Scientist: A tyrosine on one of the target's helices lies against both helices of our starting minibinder. The target is the arabinose 5-phosphate isomerase KdsD from Alphaproteobacteria.

Its sequence is: MIINSIQQLLRGRSLVRVAPDDTVRAACAVFEREDVGAAAVMDGHRLVGILSERDVIRRCICAGRPTAETRVSEVMTADPVTIPLQASLATAQTAMIEGHFRHLPVVTSDGEVVGMLSFRDIPTEYRLMVERYRDYRGAPDAAPA

The starting binder is: SARQDRTFLAFMDSGQAVHNAISDEAERTGDAEEGERLQRERLDLMFRTLPLMIAAFAEEDRQ

Predicted structure:
Amino acid sequence: MIINSIQQLLRGRSLVRVAPDDTVRAACAVFEREDVGAAAVMDGHRLVGILSERDVIRRCICAGRPTAETRVSEVMTADPVTIPLQASLATAQTAMIEGHFRHLPVVTSDGEVVGMLSFRDIPTEYRLMVERYRDYRGAPDAAPA
Amino acid sequence: SARQDRTFLAFMDSGQAVHNAISDEAERTGDAEEGERLQRERLDLMFRTLPLMIAAFAEEDRQ
């Protein structure tokens, strides 16, 4: 089956989440258990951030911070850009490229966080089309038409 | 240009709408093979159209 919607990509998945006061070590255990590269950081029902494996490497490990003593809130990406569940995959990929995000939390019209997209979730054909168009447009601020 | 970006995204959004319509029809009729055939035709058309659209945008930029 060709997957062409955010809803189809999220089918059968639950939101992987961590709390801001969790340790980074506990969050890494969640990544391993759930086989994901990022989690939504939730304070109750409120989305406050994203923690990714990249955040852990760059902001915890490389900074010399012990994972057992560092809190998710200290190294997470706060106030993430989100995308509506009804948005197209091309819109999602464009947002990731333009915003330099590898992950986007997905929200319903009611504001509920229902999942997380990774750039790895985008079907190859959509990625190729967006990349071809982006190649025509060039890098931001690099070359006028 | 901003207009070219909007046109490209509209093209991609239209492709997704057609995909969804084909999938919905295949589920309603139970004809998965016809659904798969139409999805391949949709992708084929999109891949053939994109370079033509980019060429048209490039011609606009030269003017």

Colleague: That tyrosine is the target's Y133. All the structures and binding effects we discuss are computed predictions, not measurements.

Scientist: On the binder, D13 hydrogen-bonds to target S88, M46 and F47 rest on target M129, and I54 lies against target R132, Y133 and Y136. If we swap in D13R, M46E, F47G and I54V, is the binder predicted to hold on any differently?

Colleague: Yes, its predicted hold loosens. No reliable pose emerges, so I can only infer that removing so much nonpolar surface, and putting a charge beside target M129, suits this patch poorly.

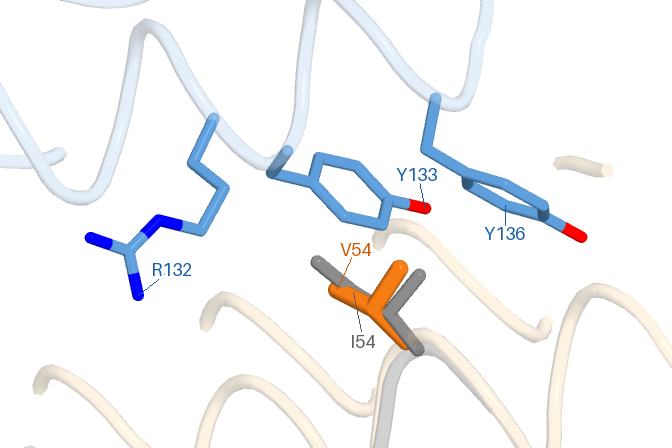
I54V overlaid on the template's pose near target R132, Y133 and Y136, with the old side chain gray, the new one orange and target residues blue. In every panel, a dashed line is a polar contact in that particular model; the discussion ignores those that don't recur across predictions.

Scientist: Binder D5 forms a salt bridge with target R137 and hydrogen-bonds to target Y133, which binder F8 and F57 also touch. Binder F47 covers target E125 and M129. Are D5A, F8I, F47R and F57N expected to increase affinity?

Colleague: No, a decrease is expected, and the binder's placement is uncertain. Three partners of target Y133 change at once, which may explain it.

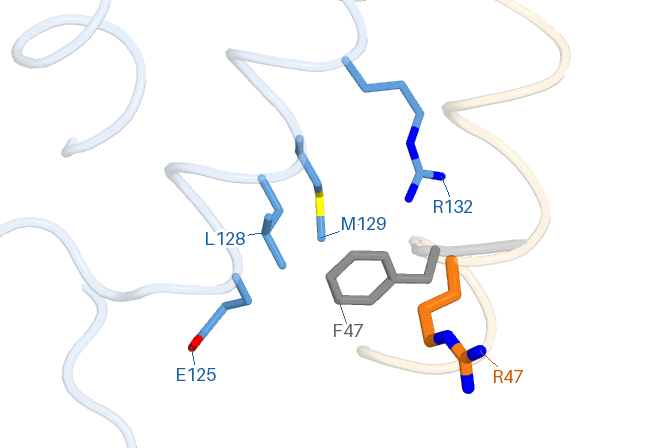
F47R overlaid on the template's pose, with target E125, L128, M129 and R132.

Scientist: Binder H19 leans on target N4, while binder A32 has no lasting contact. Would H19L with A32E be a gain or a loss?

Colleague: A predicted gain, so this variant becomes the template, the design that later changes build on. L19 only grazes target N4 and Y126, and E32 grazes target M1. Such faint contacts don't explain the improvement.

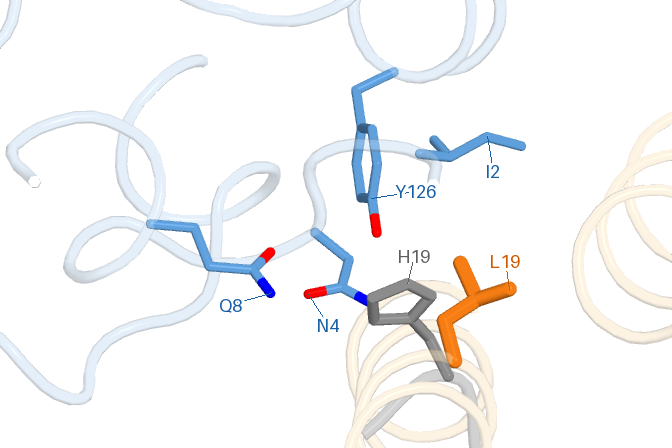
H19L with target I2, N4, Q8 and Y126.

Scientist: Binder N20 brushes target N4 and S5, and binder F47 still covers target E125 and M129. N20Q with F47P: good idea or bad idea for binding?

Colleague: Bad idea; predicted binding drops sharply. Q20 sits much as before, P47 hardly reaches target M129, and binder Q4 and I54 each lose a contact with the target's tyrosines. Proline probably distorts the second helix.

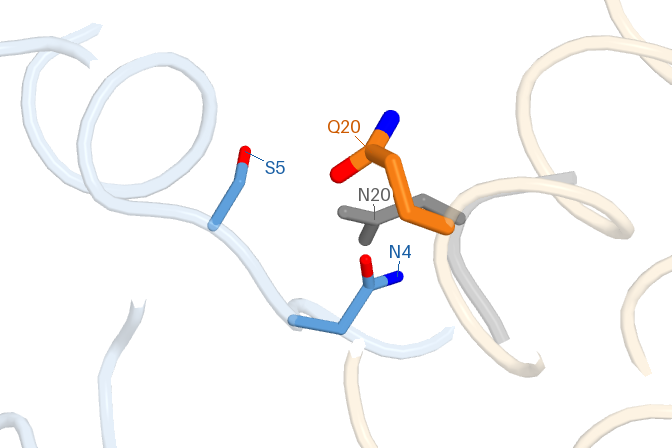
N20Q with target N4 and S5.

Scientist: Binder D13 bonds to target S88. Binder Q39 lies against target M1 and I2, hydrogen-bonding to the latter's backbone. Do D13Y and Q39F make a weaker binder?

Colleague: Yes, far weaker in the prediction, with no dependable pose. Bulky rings may fit badly where smaller polar groups made hydrogen bonds.

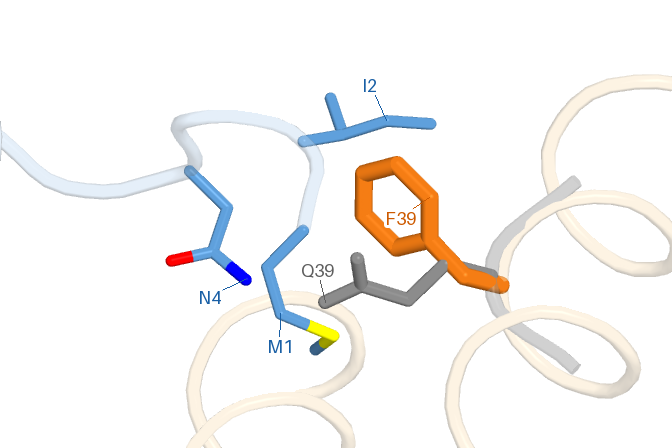
Q39F overlaid on the template's pose, with target M1, I2 and N4.

Scientist: Binder G35 skims target M1, near binder Q39 and its bond to target I2. Choose one label for G35M with Q39L: beneficial, detrimental or neutral.

Colleague: Detrimental, as modelled. M35 finds no steady partner, and L39 touches target I2 but has no side-chain group to hydrogen-bond with. Binder L43 also leaves target E125. Either loss could contribute.

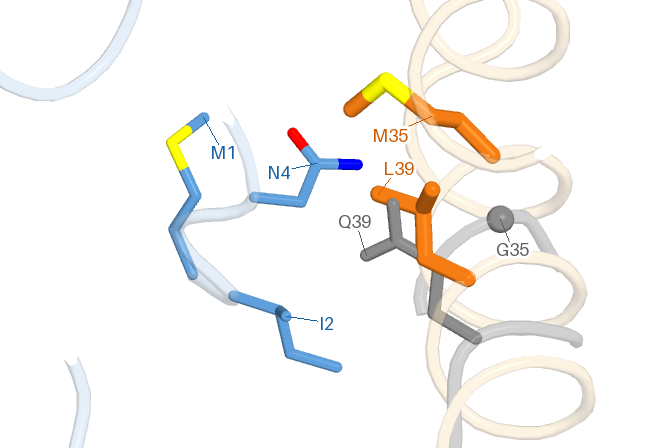
Q39L and G35M with target M1, I2 and N4.

Scientist: Binder Q4 hydrogen-bonds to target Y133 and Y136, and binder D13 to target S88. With Q4S and D13E, does the binder hold on any differently?

Colleague: Yes, it is predicted to hold less well. S4 bonds to target Y133 but no longer Y136, and E13 switches to target T91. The chemistry stays similar, so side-chain length seems to matter.

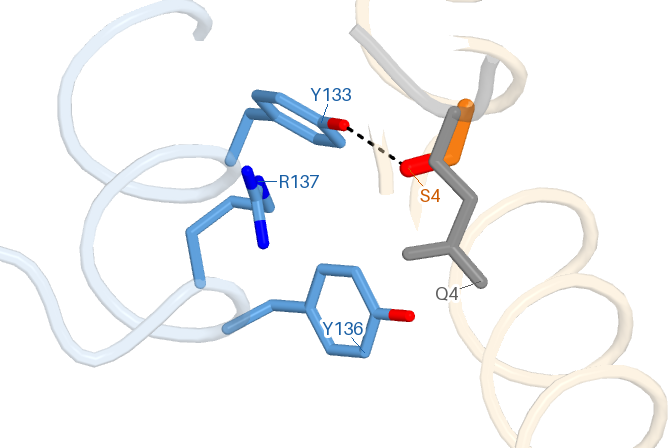
Q4S with target Y133, Y136 and R137.

Scientist: Binder D5 pairs with target R137, and binder L50 nestles against target M129 and R132. Are D5E and L50F expected to raise affinity?

Colleague: No, a large decrease is expected. E5 loses the salt bridge and approaches target E98, where like charges probably repel. F50 adds contact with target Y133, but binder Q4 loses its hydrogen bonds and binder I54 leaves target R132, perhaps through crowding.

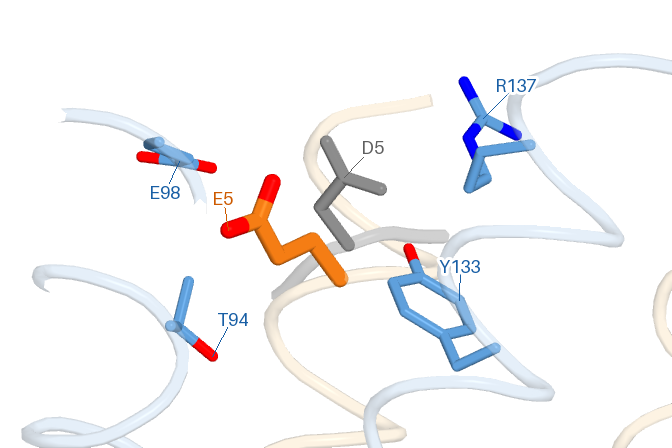
D5E with target T94, E98, Y133 and R137.

Scientist: Binder N20 brushes target N4 and S5, binder E36 and R40 meet target M1 and I2 respectively, and binder L50 sits on target M129 and R132. Would N20D, E36K, R40P and L50E be a gain or a loss?

Colleague: A large predicted loss, with no trustworthy placement. A proline within the helix and a charge against target M129 are both plausible causes.

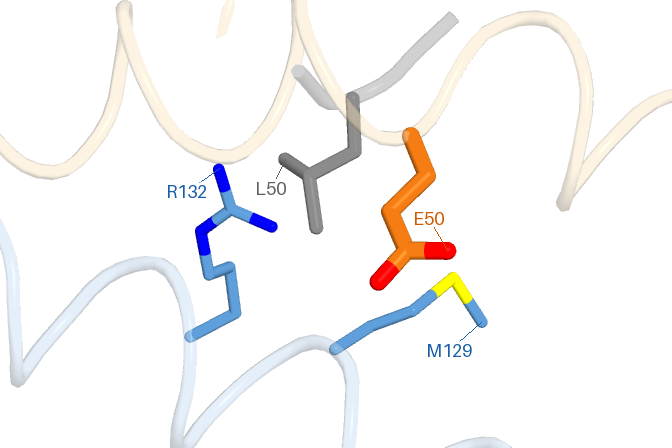
L50E overlaid on the template's pose, with target M129 and R132.

Scientist: Binder A2 has no steady partner, Q4 bonds to target Y133 and Y136, binder F8 rests on target V130 and Y133, and binder R40 skims target I2. A2G, Q4V, F8P and R40P: good idea or bad?

Colleague: Bad; computed binding falls steeply, and the pose is unresolved. Proline lacks the backbone hydrogen that helical bonding needs, so one in each helix likely undermines the fold.

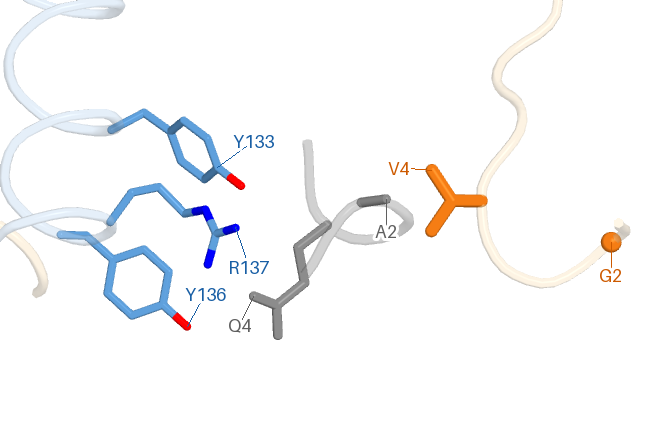
Q4V and A2G overlaid on the template's pose, with target Y133, Y136 and R137.

Scientist: Binder A10 has no steady contact, binder L19 and N20 lightly touch target N4, and binder F47 covers target E125 and M129. Do A10S, L19N, N20V and F47S make a weaker binder?

Colleague: No, a stronger one is predicted, and all four enter the template. N19 hydrogen-bonds to target N4 and Y126, V20 settles against target N4, and binder L9 gains contact with target A90. S10 has no steady partner, and S47 scarcely reaches target M129. An amide plausibly suits the polar groups around position 19 better than leucine, though that change isn't isolated. The ring at 47 is evidently dispensable here.

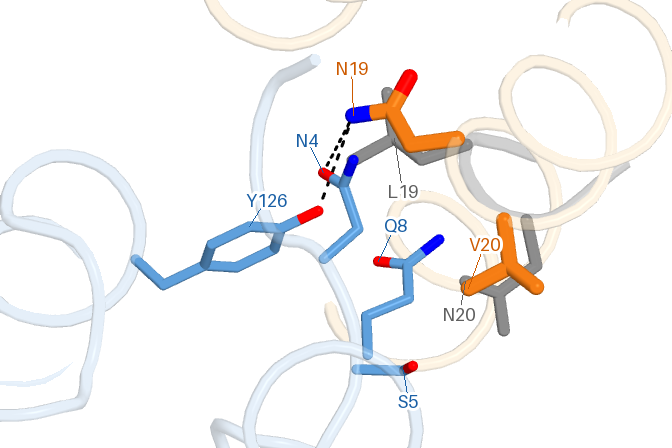
L19N and N20V with target N4, S5, Q8 and Y126.

Scientist: Binder D5 has its salt bridge to target R137, and binder M12 lies among target A90, Y126 and M129. Is D5Q with M12I beneficial, detrimental or neutral?

Colleague: Strongly detrimental in the prediction. Q5 hydrogen-bonds to target R137 without the charge pairing, and I12 keeps the same neighbours. Binder F8 and Q39 gain contacts, but binder Q4 loses its hydrogen bonds and N19 its bond to target Y126. The missing charge or the branched side chain may shift the helix.

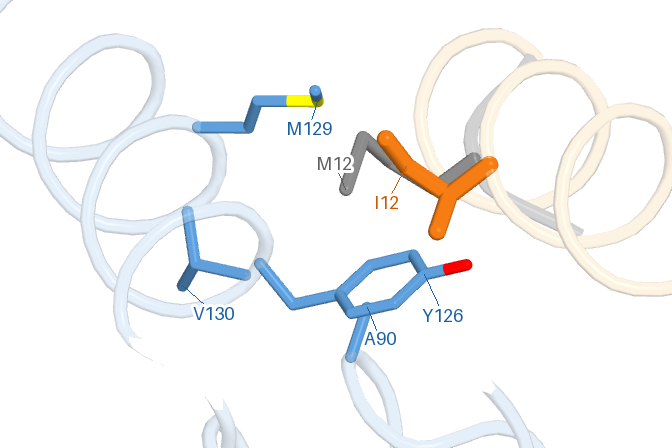
M12I with target A90, Y126, M129 and V130.

Scientist: Binder F8 presses on target V130 and Y133, and binder R40 now rests on target I2. If we swap in F8I and R40L, does the hold change?

Colleague: Yes, the modelled hold is much weaker, and no clear pose remains. Both variants containing F8I fare badly, suggesting that isoleucine cannot replace the broad ring, though R40L may share the blame.

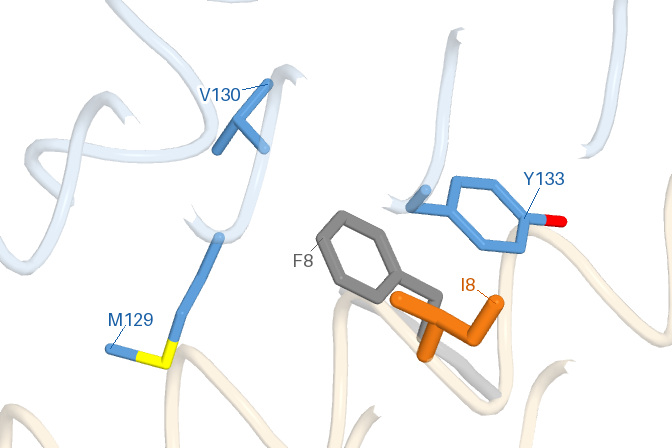
F8I overlaid on the template's pose, with target M129, V130 and Y133.

Scientist: Binder V18 makes no lasting contact, and binder P51 lies against target R132. Are V18T and P51D expected to increase affinity?

Colleague: Yes, an increase is expected, and both join the template. D51 forms a salt bridge with target R132, and binder S47 now hydrogen-bonds to that arginine too, while T18 has no steady partner. The charge pairing, perhaps with a more regular helix once proline is gone, seems to outweigh losing binder S23's contact with target M1 and binder Q39's bond to target I2.

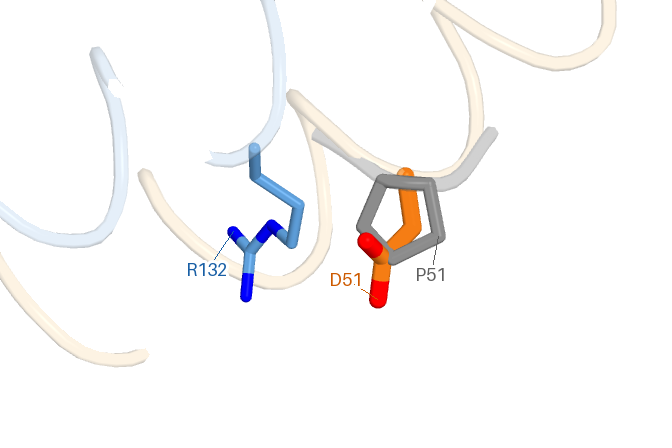
P51D with target R132.

Scientist: Binder D5 and E27 form salt bridges with target R137 and R11 respectively. Would D5P with E27R be a gain or a loss?

Colleague: A large computed loss, without a credible pose. Both acids disappear, and the new arginine would probably repel target R11.

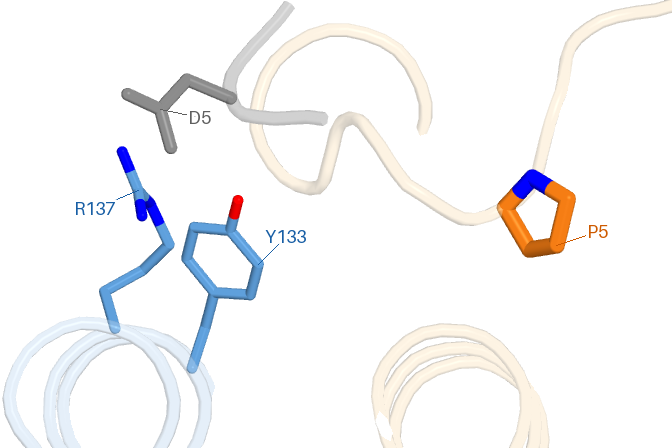
D5P overlaid on the template's pose, with target Y133 and R137.

Scientist: Binder S1 and A58 graze target R137 and Y136 respectively, while binder D13 and D61 hydrogen-bond to target S88 and Y136. S1Q, D13H, A58T and D61L: good idea or bad?

Colleague: Bad; predicted binding drops a long way. Q1 gains a bond to target R137 and T58 changes little, but H13 and L61 merely rest on target A90 and Y136. Binder L9 and M12 leave target A90 for other contacts, and binder Q16 loses its bond to target N4. The first helix may slip as its polar contacts change.

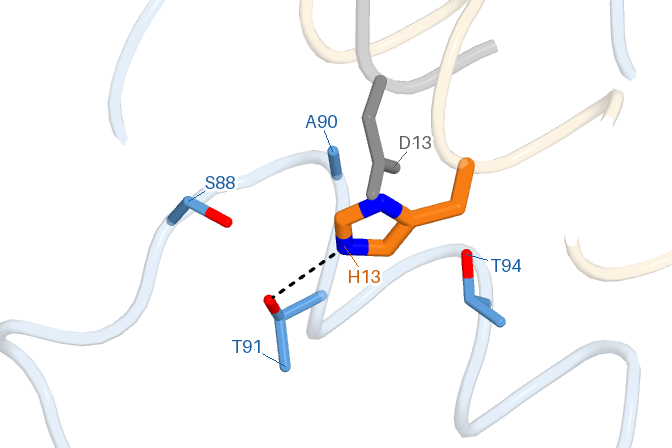
D13H with target S88, A90, T91 and T94.

Scientist: Binder Q16 bonds to the backbone of target N4 and L89, and binder N19 to target N4 and Y126. Binder R40 touches target I2, and binder I54 target R132, Y133 and Y136. Do Q16N, N19Q, R40A and I54Y make a weaker binder?

Colleague: Yes, much weaker by prediction, with no reliable placement. Shortening one amide and lengthening the other could misalign their hydrogen bonds, and tyrosine may be too large at 54.

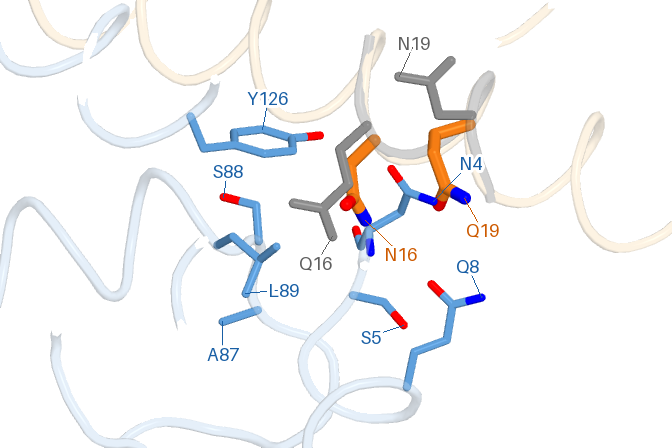
Q16N and N19Q overlaid on the template's pose, with target N4, S5, Q8, S88, L89 and Y126.

Scientist: Which design comes out best overall?

Colleague: The template carrying A10S, V18T, H19N by way of leucine, N20V, A32E, F47S and P51D. It is predicted to bind far better than the start, with a confidently modelled interface.

Its sequence is: SARQDRTFLSFMDSGQATNVAISDEAERTGDEEEGERLQRERLDLMSRTLDLMIAAFAEEDRQ

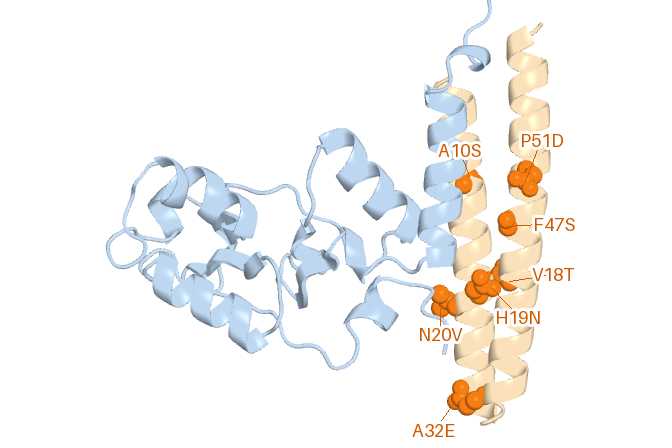
The final complex, with the target pale blue, the binder pale orange and side chains that differ from the start as orange spheres.

Scientist: So what does this target want from a binder?

Colleague: The predictions favor a nonpolar core, binder F8, M12, M46, L50, I54 and F57, against the target helix that carries M129, Y133 and Y136. Around it they favor acids facing arginines: binder D5, E27 and D51 opposite target R137, R11 and R132, with a small serine at 47 also bonding to the last.

They also favor polar side chains of suitable reach: binder Q4 and D61 for target Y136, binder D13 for target S88, binder Q16 for the backbone of target N4 and L89, and binder N19 for target N4 and Y126. Binder V20 covers target N4, and binder Q39 and R40 cover target I2.

Every variant combines changes, so each preference is an inference. Taken together, the predictions argue against new prolines in the helices, charges or size changes in the core, like charges facing each other, and replacing binder D5 or D13, even with glutamate.